The surface covered by this binder was a patch of strands and loops on an OmpR/PhoB-type domain-containing protein from Pseudomonadota, where small hydrophobic residues lay among glutamates and arginines. The binder was an antibody Fv. Every structure and binding outcome here was computed from models of the pair, not measured.

The target sequence was: MGLNPQQLLAFGRFRLDTSRGLLYRDGAPVTLGSRARVLLVLLVERAGEVLSHRELERAVWPRAVDGSNLRAQVIRLRRALDDGEEGRRYIANVARRGYSFVGEVERVSMG

The starting antibody was: VH: QVQLQQSGADLVRPGASVKLSCTASGFSVKNHYIHWVKQRPEQGLEWIGRIYPYSGSIKYAPKFQDKATLTADTSSNTAYLQLSSLTSEDTAVYYCGRGILITSWGQGTTLTVSS VL: DIVMTQSQKLMSTSVGDRVSITCKASQIVNEFLAWYQQKPGQSPKPLIYLASTRHTGVPDRFTGSGSGTDFTLTINNVQSDDLADYFCLQQGEDPRTFGAGTKLELK

Computed backbone of the complex, before any changes:
């Protein structure tokens, strides 16, 4: 059956529009750079999976560019998500393997 | 209120099959990992496997691959554990758990396999 | 499979004491270590996830520490309500595996 274009991914106080890469916190937009948006969408869509460094790098930087830095993008995401505050964890590092989104995600209809 | 309501205690004969249920309220089973755990006094807690109904992904612990079948029915918001070819070793309490990191547990179902 | 060892099977304590329960993984599990409390006839109650993050509603006197392979659950100011079994669970690799448990009882 067709896609649900009004679907949001919800986790904690956040809502993510995956088609546009737009993030909302308590209904207010959160500014993310284009690289962080791609990274967040991929991690949240595959929540619970360990995504390798190489897989994430290829998705975020499909062509090799100087200055690519996956760790820096993860740090920016963690900051934007208040990761680790109030007992809420979202992005876990899996040493020598990659990252995993560990937040509980609901698929929410916008009506 | 996130809750997992499990089916009641069951007494079954060796060689039979049984299907244990875990009904979710306060969330959609489609959107979450549902785990199953076996508990026996002598052997402790054992992870059976997990199902992620959204993607259809299922994973079993190797010792349960030929014993357990995990399914989910999103219309009834219920996950199921089917156990086949029952023996006395299957006598246990079975729990379902919700989430990537198993943050909520059902109340458990006691299964007794006796001849 | 990753073997989780809780070397202390039984610990005796007094109300008000500080107790440390240990859990050791046979392989690195990073921070994917959870702690659960279980009382007779009840399901496991989540206490700690990702080694050190308390679940909602868990009192501050429960703290988790460690990373990699060596993990500790510390209970400060032990109360009679804390008398239970405590299990660790590694979630860094499937199959997920539990420790055998540590029973906490009063002297």

I'll mark antibody residues HC for heavy chain or LC for light chain, numbered sequentially along each; unmarked residues belong to the target. At the start, the HC loops covered Ala47, Gly48 and the stretch from Val102 to Arg107, while the LC lay over parts of Gly87 through Ala95. Each trial made swaps in the best design so far, the parent.

The first trial was LC G92L, in CDR-L3, where the glycine had only grazed Arg97. Carrying this swap, the binder improved on the parent in predicted binding, so the leucine stayed. It lightly touched Val94 and Arg97, and the HC gained contacts with Glu104 and Glu106. A hydrophobic side chain plausibly suited the neighborhood of Val94.

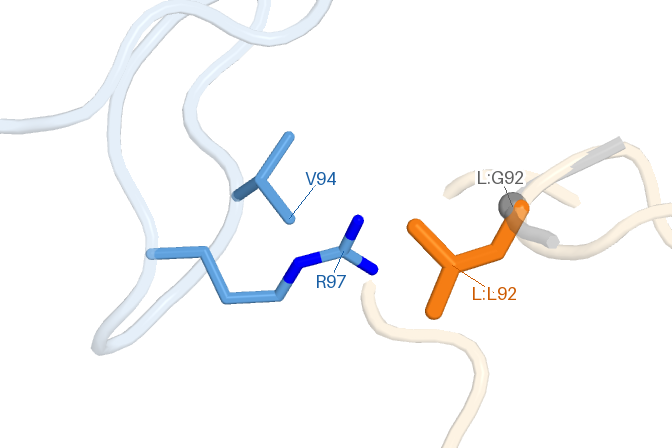
LC G92L beside Val94 and Arg97, with the old side chain gray, the new one orange and target residues blue. Dashes in these pictures mark polar contacts in a single prediction; the text counts only contacts that most of the models share.

The second trial paired HC N31K with LC L50N. The CDR-H1 asparagine had hydrogen-bonded to Glu106 and rested against Arg107; the CDR-L2 leucine had leaned on Arg89. Against the parent, the pair likely lost heavily on binding. No reliable pose emerged. Lysine may have been repelled by Arg107, or the leucine's packing may have been missed.

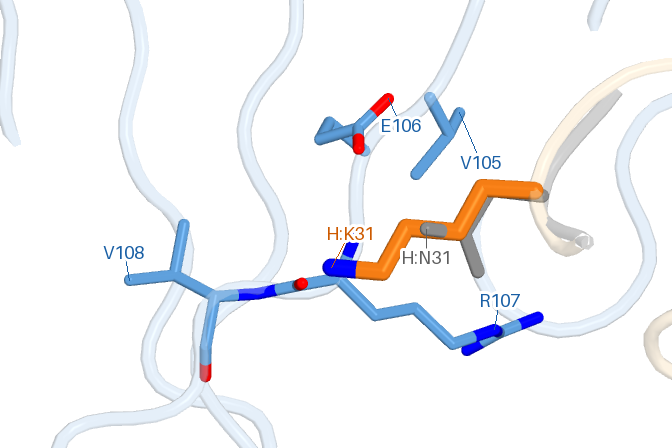
HC N31K, overlaid on the parent's pose, near Glu106 and Arg107.

Next came LC N30Y and LC L50R, replacing a CDR-L1 asparagine that had brushed Val94 and Ala95, and that same leucine on Arg89. This variant was predicted to be a far worse binder than the parent. It could not be placed with confidence, though setting an arginine beside Arg89 was one plausible cause.

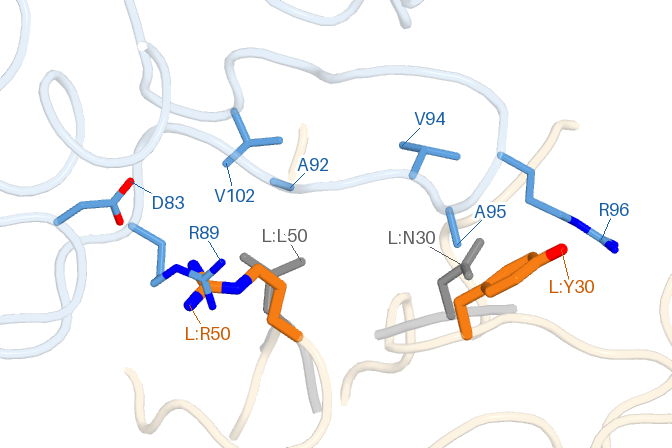
LC N30Y and LC L50R, overlaid on the parent's pose, near Arg89, Val94 and Ala95.

The fourth trial, HC Y33N with HC Y54H, changed tyrosines that had lain against Gly48 and Arg107, respectively. With these swaps, modeled binding was impaired relative to the parent. The histidine still met Arg107, but the asparagine made no lasting contact, and LC Glu93 lost a salt bridge to Arg97. Asparagine was probably too short to reach Gly48.

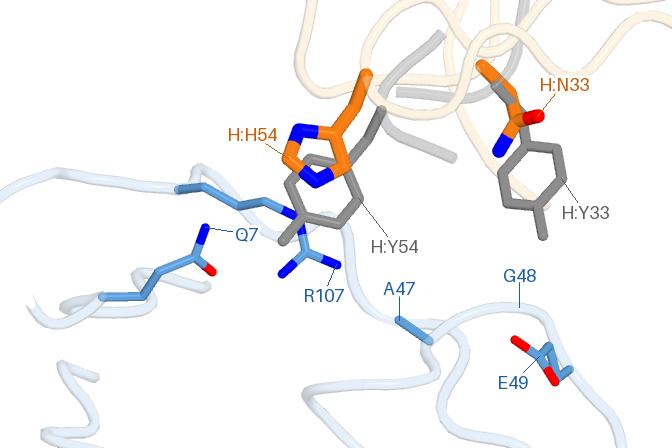
HC Y33N and HC Y54H with Ala47, Gly48 and Arg107.

Then came HC Y52I with HC I100L. The CDR-H2 tyrosine had hydrogen-bonded to Arg107. The CDR-H3 isoleucine had nestled against Ala47, Gly48 and Val102, its backbone bonding to Glu104. The pair likely lost to the parent on binding by a wide margin. The pose was uncertain, so a missing hydrogen bond and a poorer hydrophobic fit both remained possible explanations.

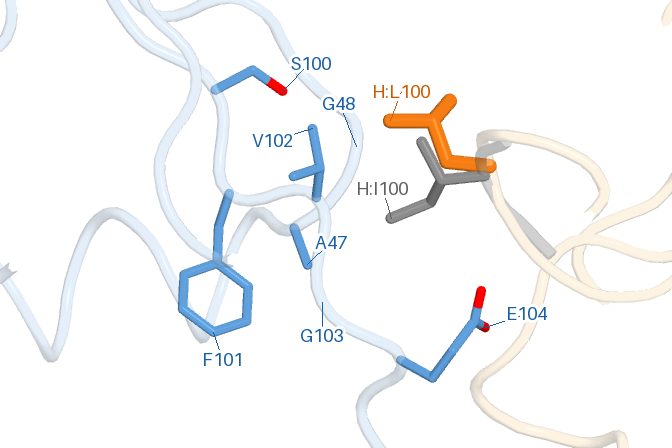
HC I100L among Ala47, Gly48, Val102 and Glu104.

The sixth trial combined HC S28T and HC N31D in CDR-H1. The serine's backbone had bonded to Glu106, and the asparagine had touched Glu106 and Arg107. The variant was a better predicted binder than the parent, and both swaps were carried forward. The threonine only skimmed Glu106, while the aspartate formed a salt bridge with Arg107 and hydrogen-bonded to its backbone. That pairing may have outweighed repulsion from nearby Glu106, although neither swap was tested alone.

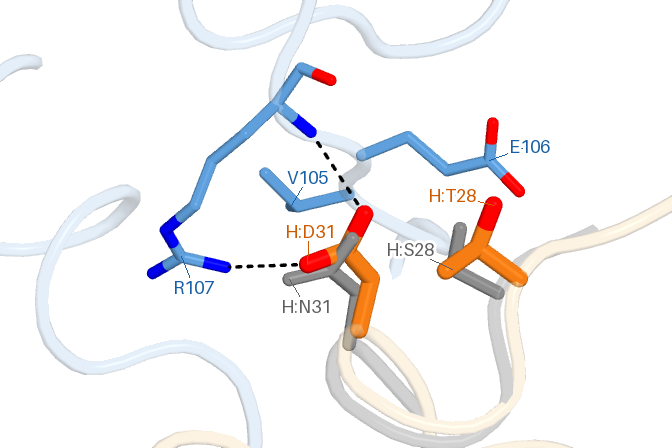
HC S28T and HC N31D beside Val105, Glu106 and Arg107.

HC Y52R followed, at a tyrosine that by then made only glancing contact with Arg107. Carrying it, the binder was essentially unchanged in predicted binding, and the parent was retained. The arginine hydrogen-bonded to the backbone of Ala47, perhaps trading one modest contact for another.

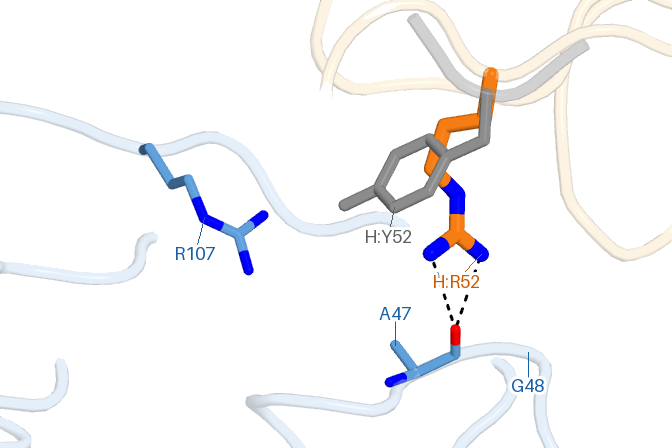
HC Y52R with Ala47, Gly48 and Arg107.

The eighth trial joined HC G99R to LC L92S. The CDR-H3 glycine had grazed Glu104, and the leucine had settled against Val94. Against the parent, these swaps likely lost badly on binding. There was no dependable pose to read. Arginine might have crowded the loop, and serine would have offered Val94 little hydrophobic surface.

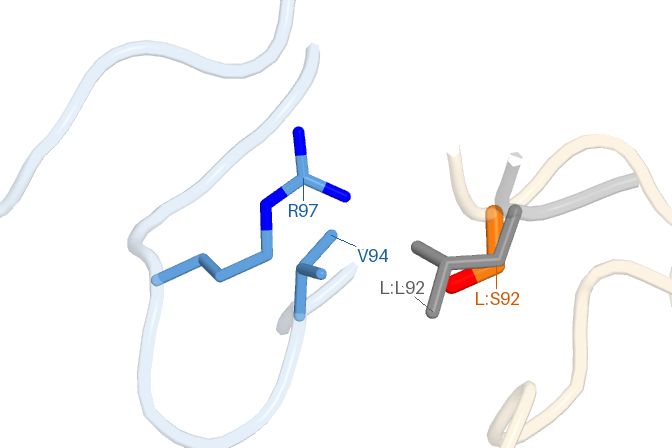
LC L92S beside Val94 and Arg97.

Next were HC T103D and LC N30S. The CDR-H3 threonine had made no consistent target contact; the asparagine had rested on Val94 and bonded to the backbone of Ala95. This variant was computed to bind better than the parent and took its place. The serine kept the Ala95 bond without the Val94 packing, and the aspartate sat near the like-charged Glu104. Those contacts did not explain the gain.

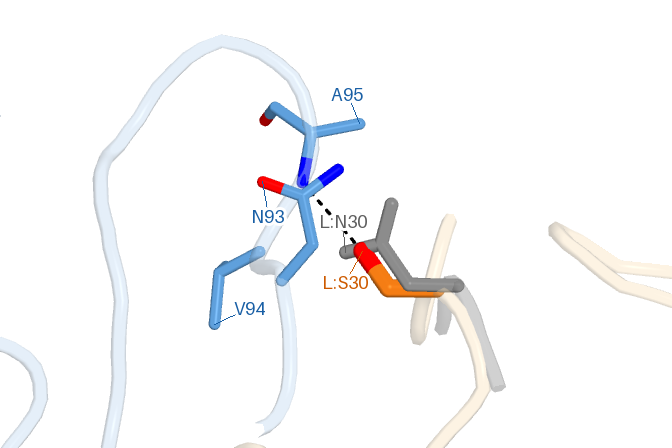
LC N30S beside Asn93, Val94 and Ala95.

The tenth trial made HC I100N and LC E93D, changing the isoleucine on Ala47, Gly48 and Val102, and the CDR-L3 glutamate paired with Arg97. With both, predicted binding fell far below the parent's. The aspartate preserved the salt bridge, and the asparagine kept Gly48 and the backbone bond to Glu104, but gave up Ala47 and Val102. Lost hydrophobic packing seemed the likelier cause.

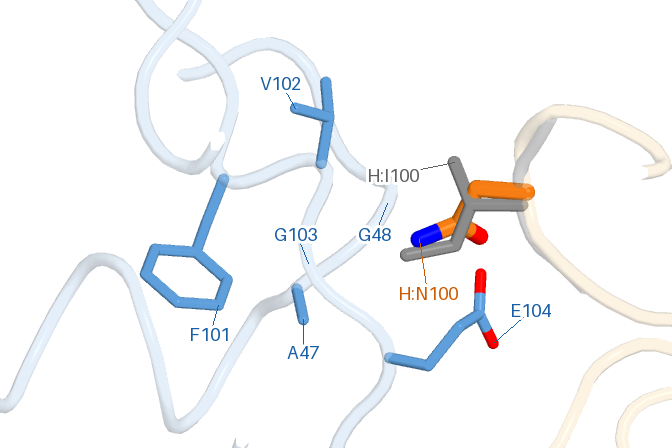
HC I100N among Ala47, Gly48, Val102 and Glu104.

HC R98Y came with LC L92D. The CDR-H3 arginine had just reached Glu104, and the leucine had covered Val94. Compared with the parent, the pair likely lost a great deal of binding. The antibody shifted: the tyrosine met Leu3 and Gln6, the aspartate brushed Pro29, and contacts with Arg97, Val102 and Glu106 were lost. A charge may have been unwelcome beside Val94, or the tyrosine may have drawn the binder aside.

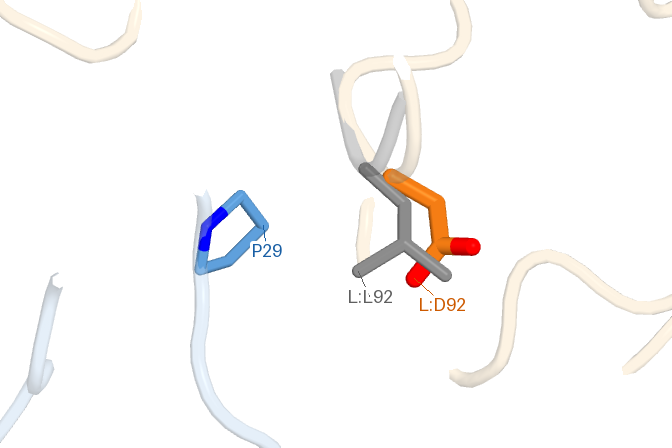
LC L92D near Pro29, with the parent overlaid on the variant's pose.

The twelfth trial was HC Y33E with LC F32Q. The tyrosine had lightly touched Ala47 and Gly48, while the CDR-L1 phenylalanine had spanned Ala92, Val94 and Val102. The variant was expected to be a much poorer binder than the parent. Its placement was unresolved, but two polar side chains were presumably poor substitutes for rings facing nonpolar surface.

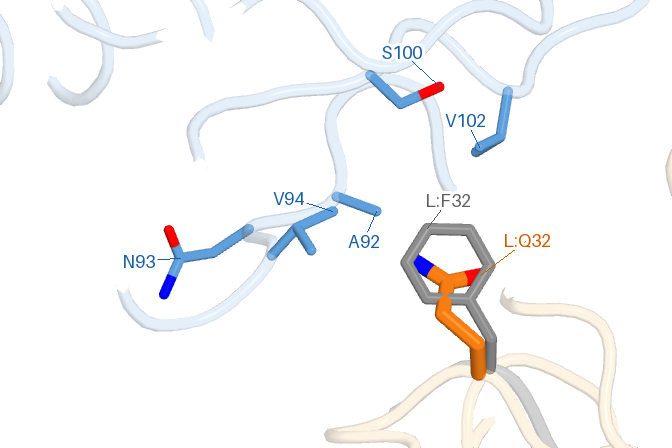
LC F32Q, overlaid on the parent's pose, near Ala92, Val94 and Val102.

Then came HC F27T and HC D31L in CDR-H1, where the phenylalanine had skimmed Glu106 and the aspartate had paired with Arg107. Carrying these, the binder was severely impaired in modeled binding relative to the parent. The threonine hydrogen-bonded to Glu106, and the leucine lay against Glu106 and Arg107. But the salt bridge was gone, as were hydrogen bonds from HC His32 to Glu104 and HC Tyr52 to Arg107. The new contacts apparently could not compensate.

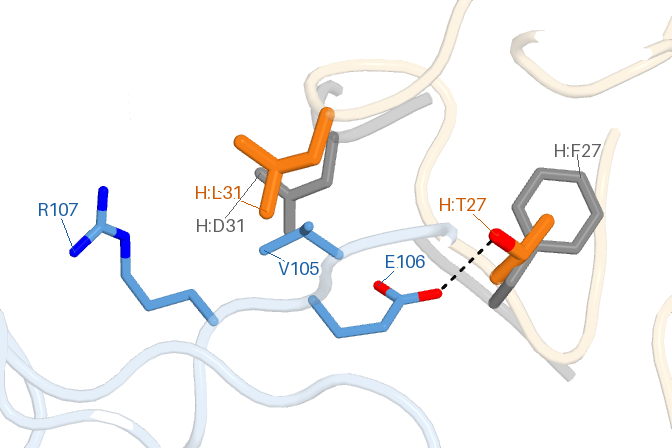
HC F27T and HC D31L beside Val105, Glu106 and Arg107.

The fourteenth trial combined HC Y54K, at the tyrosine resting on Arg107, with HC I100L, at the isoleucine over Ala47, Gly48 and Val102. Against the parent, the combination likely lost on binding, and by a lot. Leucine reproduced the isoleucine's contacts, whereas lysine put positive charge beside Arg107, which lost its bonds to HC Asp31 and HC Tyr52. That suggested repulsion, though leucine's different shape could also have contributed.

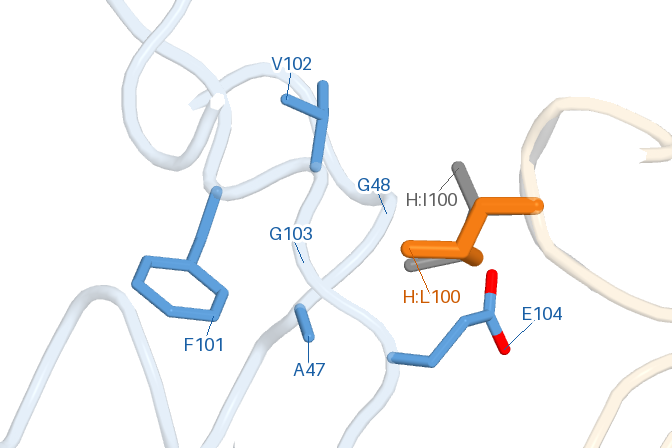
HC I100L with Ala47, Gly48, Val102 and Glu104.

HC H32D changed a CDR-H1 histidine that had pressed against and hydrogen-bonded to both Glu104 and Glu106. The variant was a far worse predicted binder than the parent. Those bonds disappeared, as did the backbone bond from HC Thr28 to Glu106, and the aspartate sat close to Glu104. Lost bonds and charge repulsion probably outweighed new hydrogen bonds from HC Tyr33 and HC Tyr54.

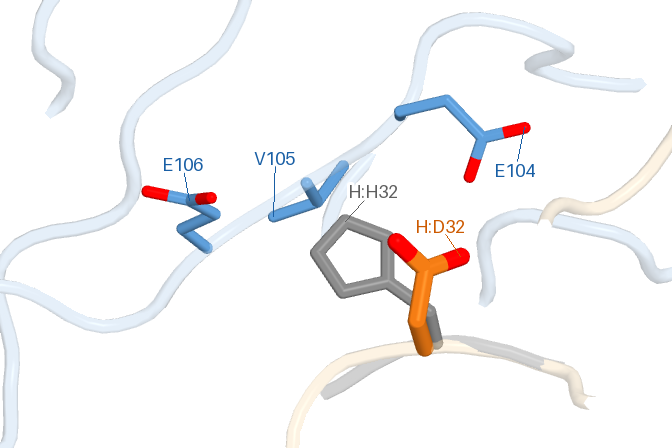
HC H32D beside Glu104, Val105 and Glu106.

The best design, then, came from the ninth trial and carried HC S28T, HC N31D, HC T103D, LC N30S and LC G92L. It was predicted to bind far better than the starting antibody, with a confidently modeled interface.

Its sequence was: VH: QVQLQQSGADLVRPGASVKLSCTASGFTVKDHYIHWVKQRPEQGLEWIGRIYPYSGSIKYAPKFQDKATLTADTSSNTAYLQLSSLTSEDTAVYYCGRGILIDSWGQGTTLTVSS VL: DIVMTQSQKLMSTSVGDRVSITCKASQIVSEFLAWYQQKPGQSPKPLIYLASTRHTGVPDRFTGSGSGTDFTLTINNVQSDDLADYFCLQQLEDPRTFGAGTKLELK

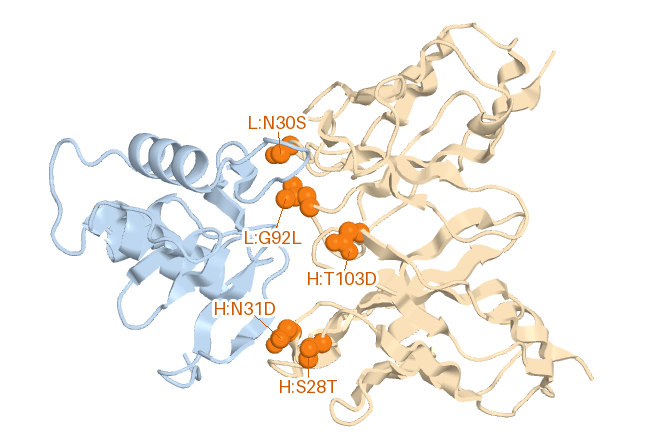
The final complex, target pale blue and binder pale orange, with side chains changed from the start as orange spheres.

So what did this target want? Over its nonpolar surface, the predictions favored hydrophobic side chains: HC Ile100 on Ala47, Gly48 and Val102, HC Tyr33 nearby, LC Phe32 and LC Leu92 around Val94, and LC Leu50 against Ala92 and Arg89. At its charged residues, they favored complementary partners: HC His32 bonding to Glu104 and Glu106, and HC Asp31 and HC Tyr54 at Arg107. LC Glu31 and LC Glu93 supplied salt bridges to Arg89 and Arg97, while HC position 52 accepted tyrosine or arginine.

The clearest thing to avoid was aspartate at HC position 32. More tentatively, because those swaps came in pairs, the predictions disfavored lysine at HC positions 31 and 54, arginine facing Arg89, and polar replacements for the hydrophobic contacts.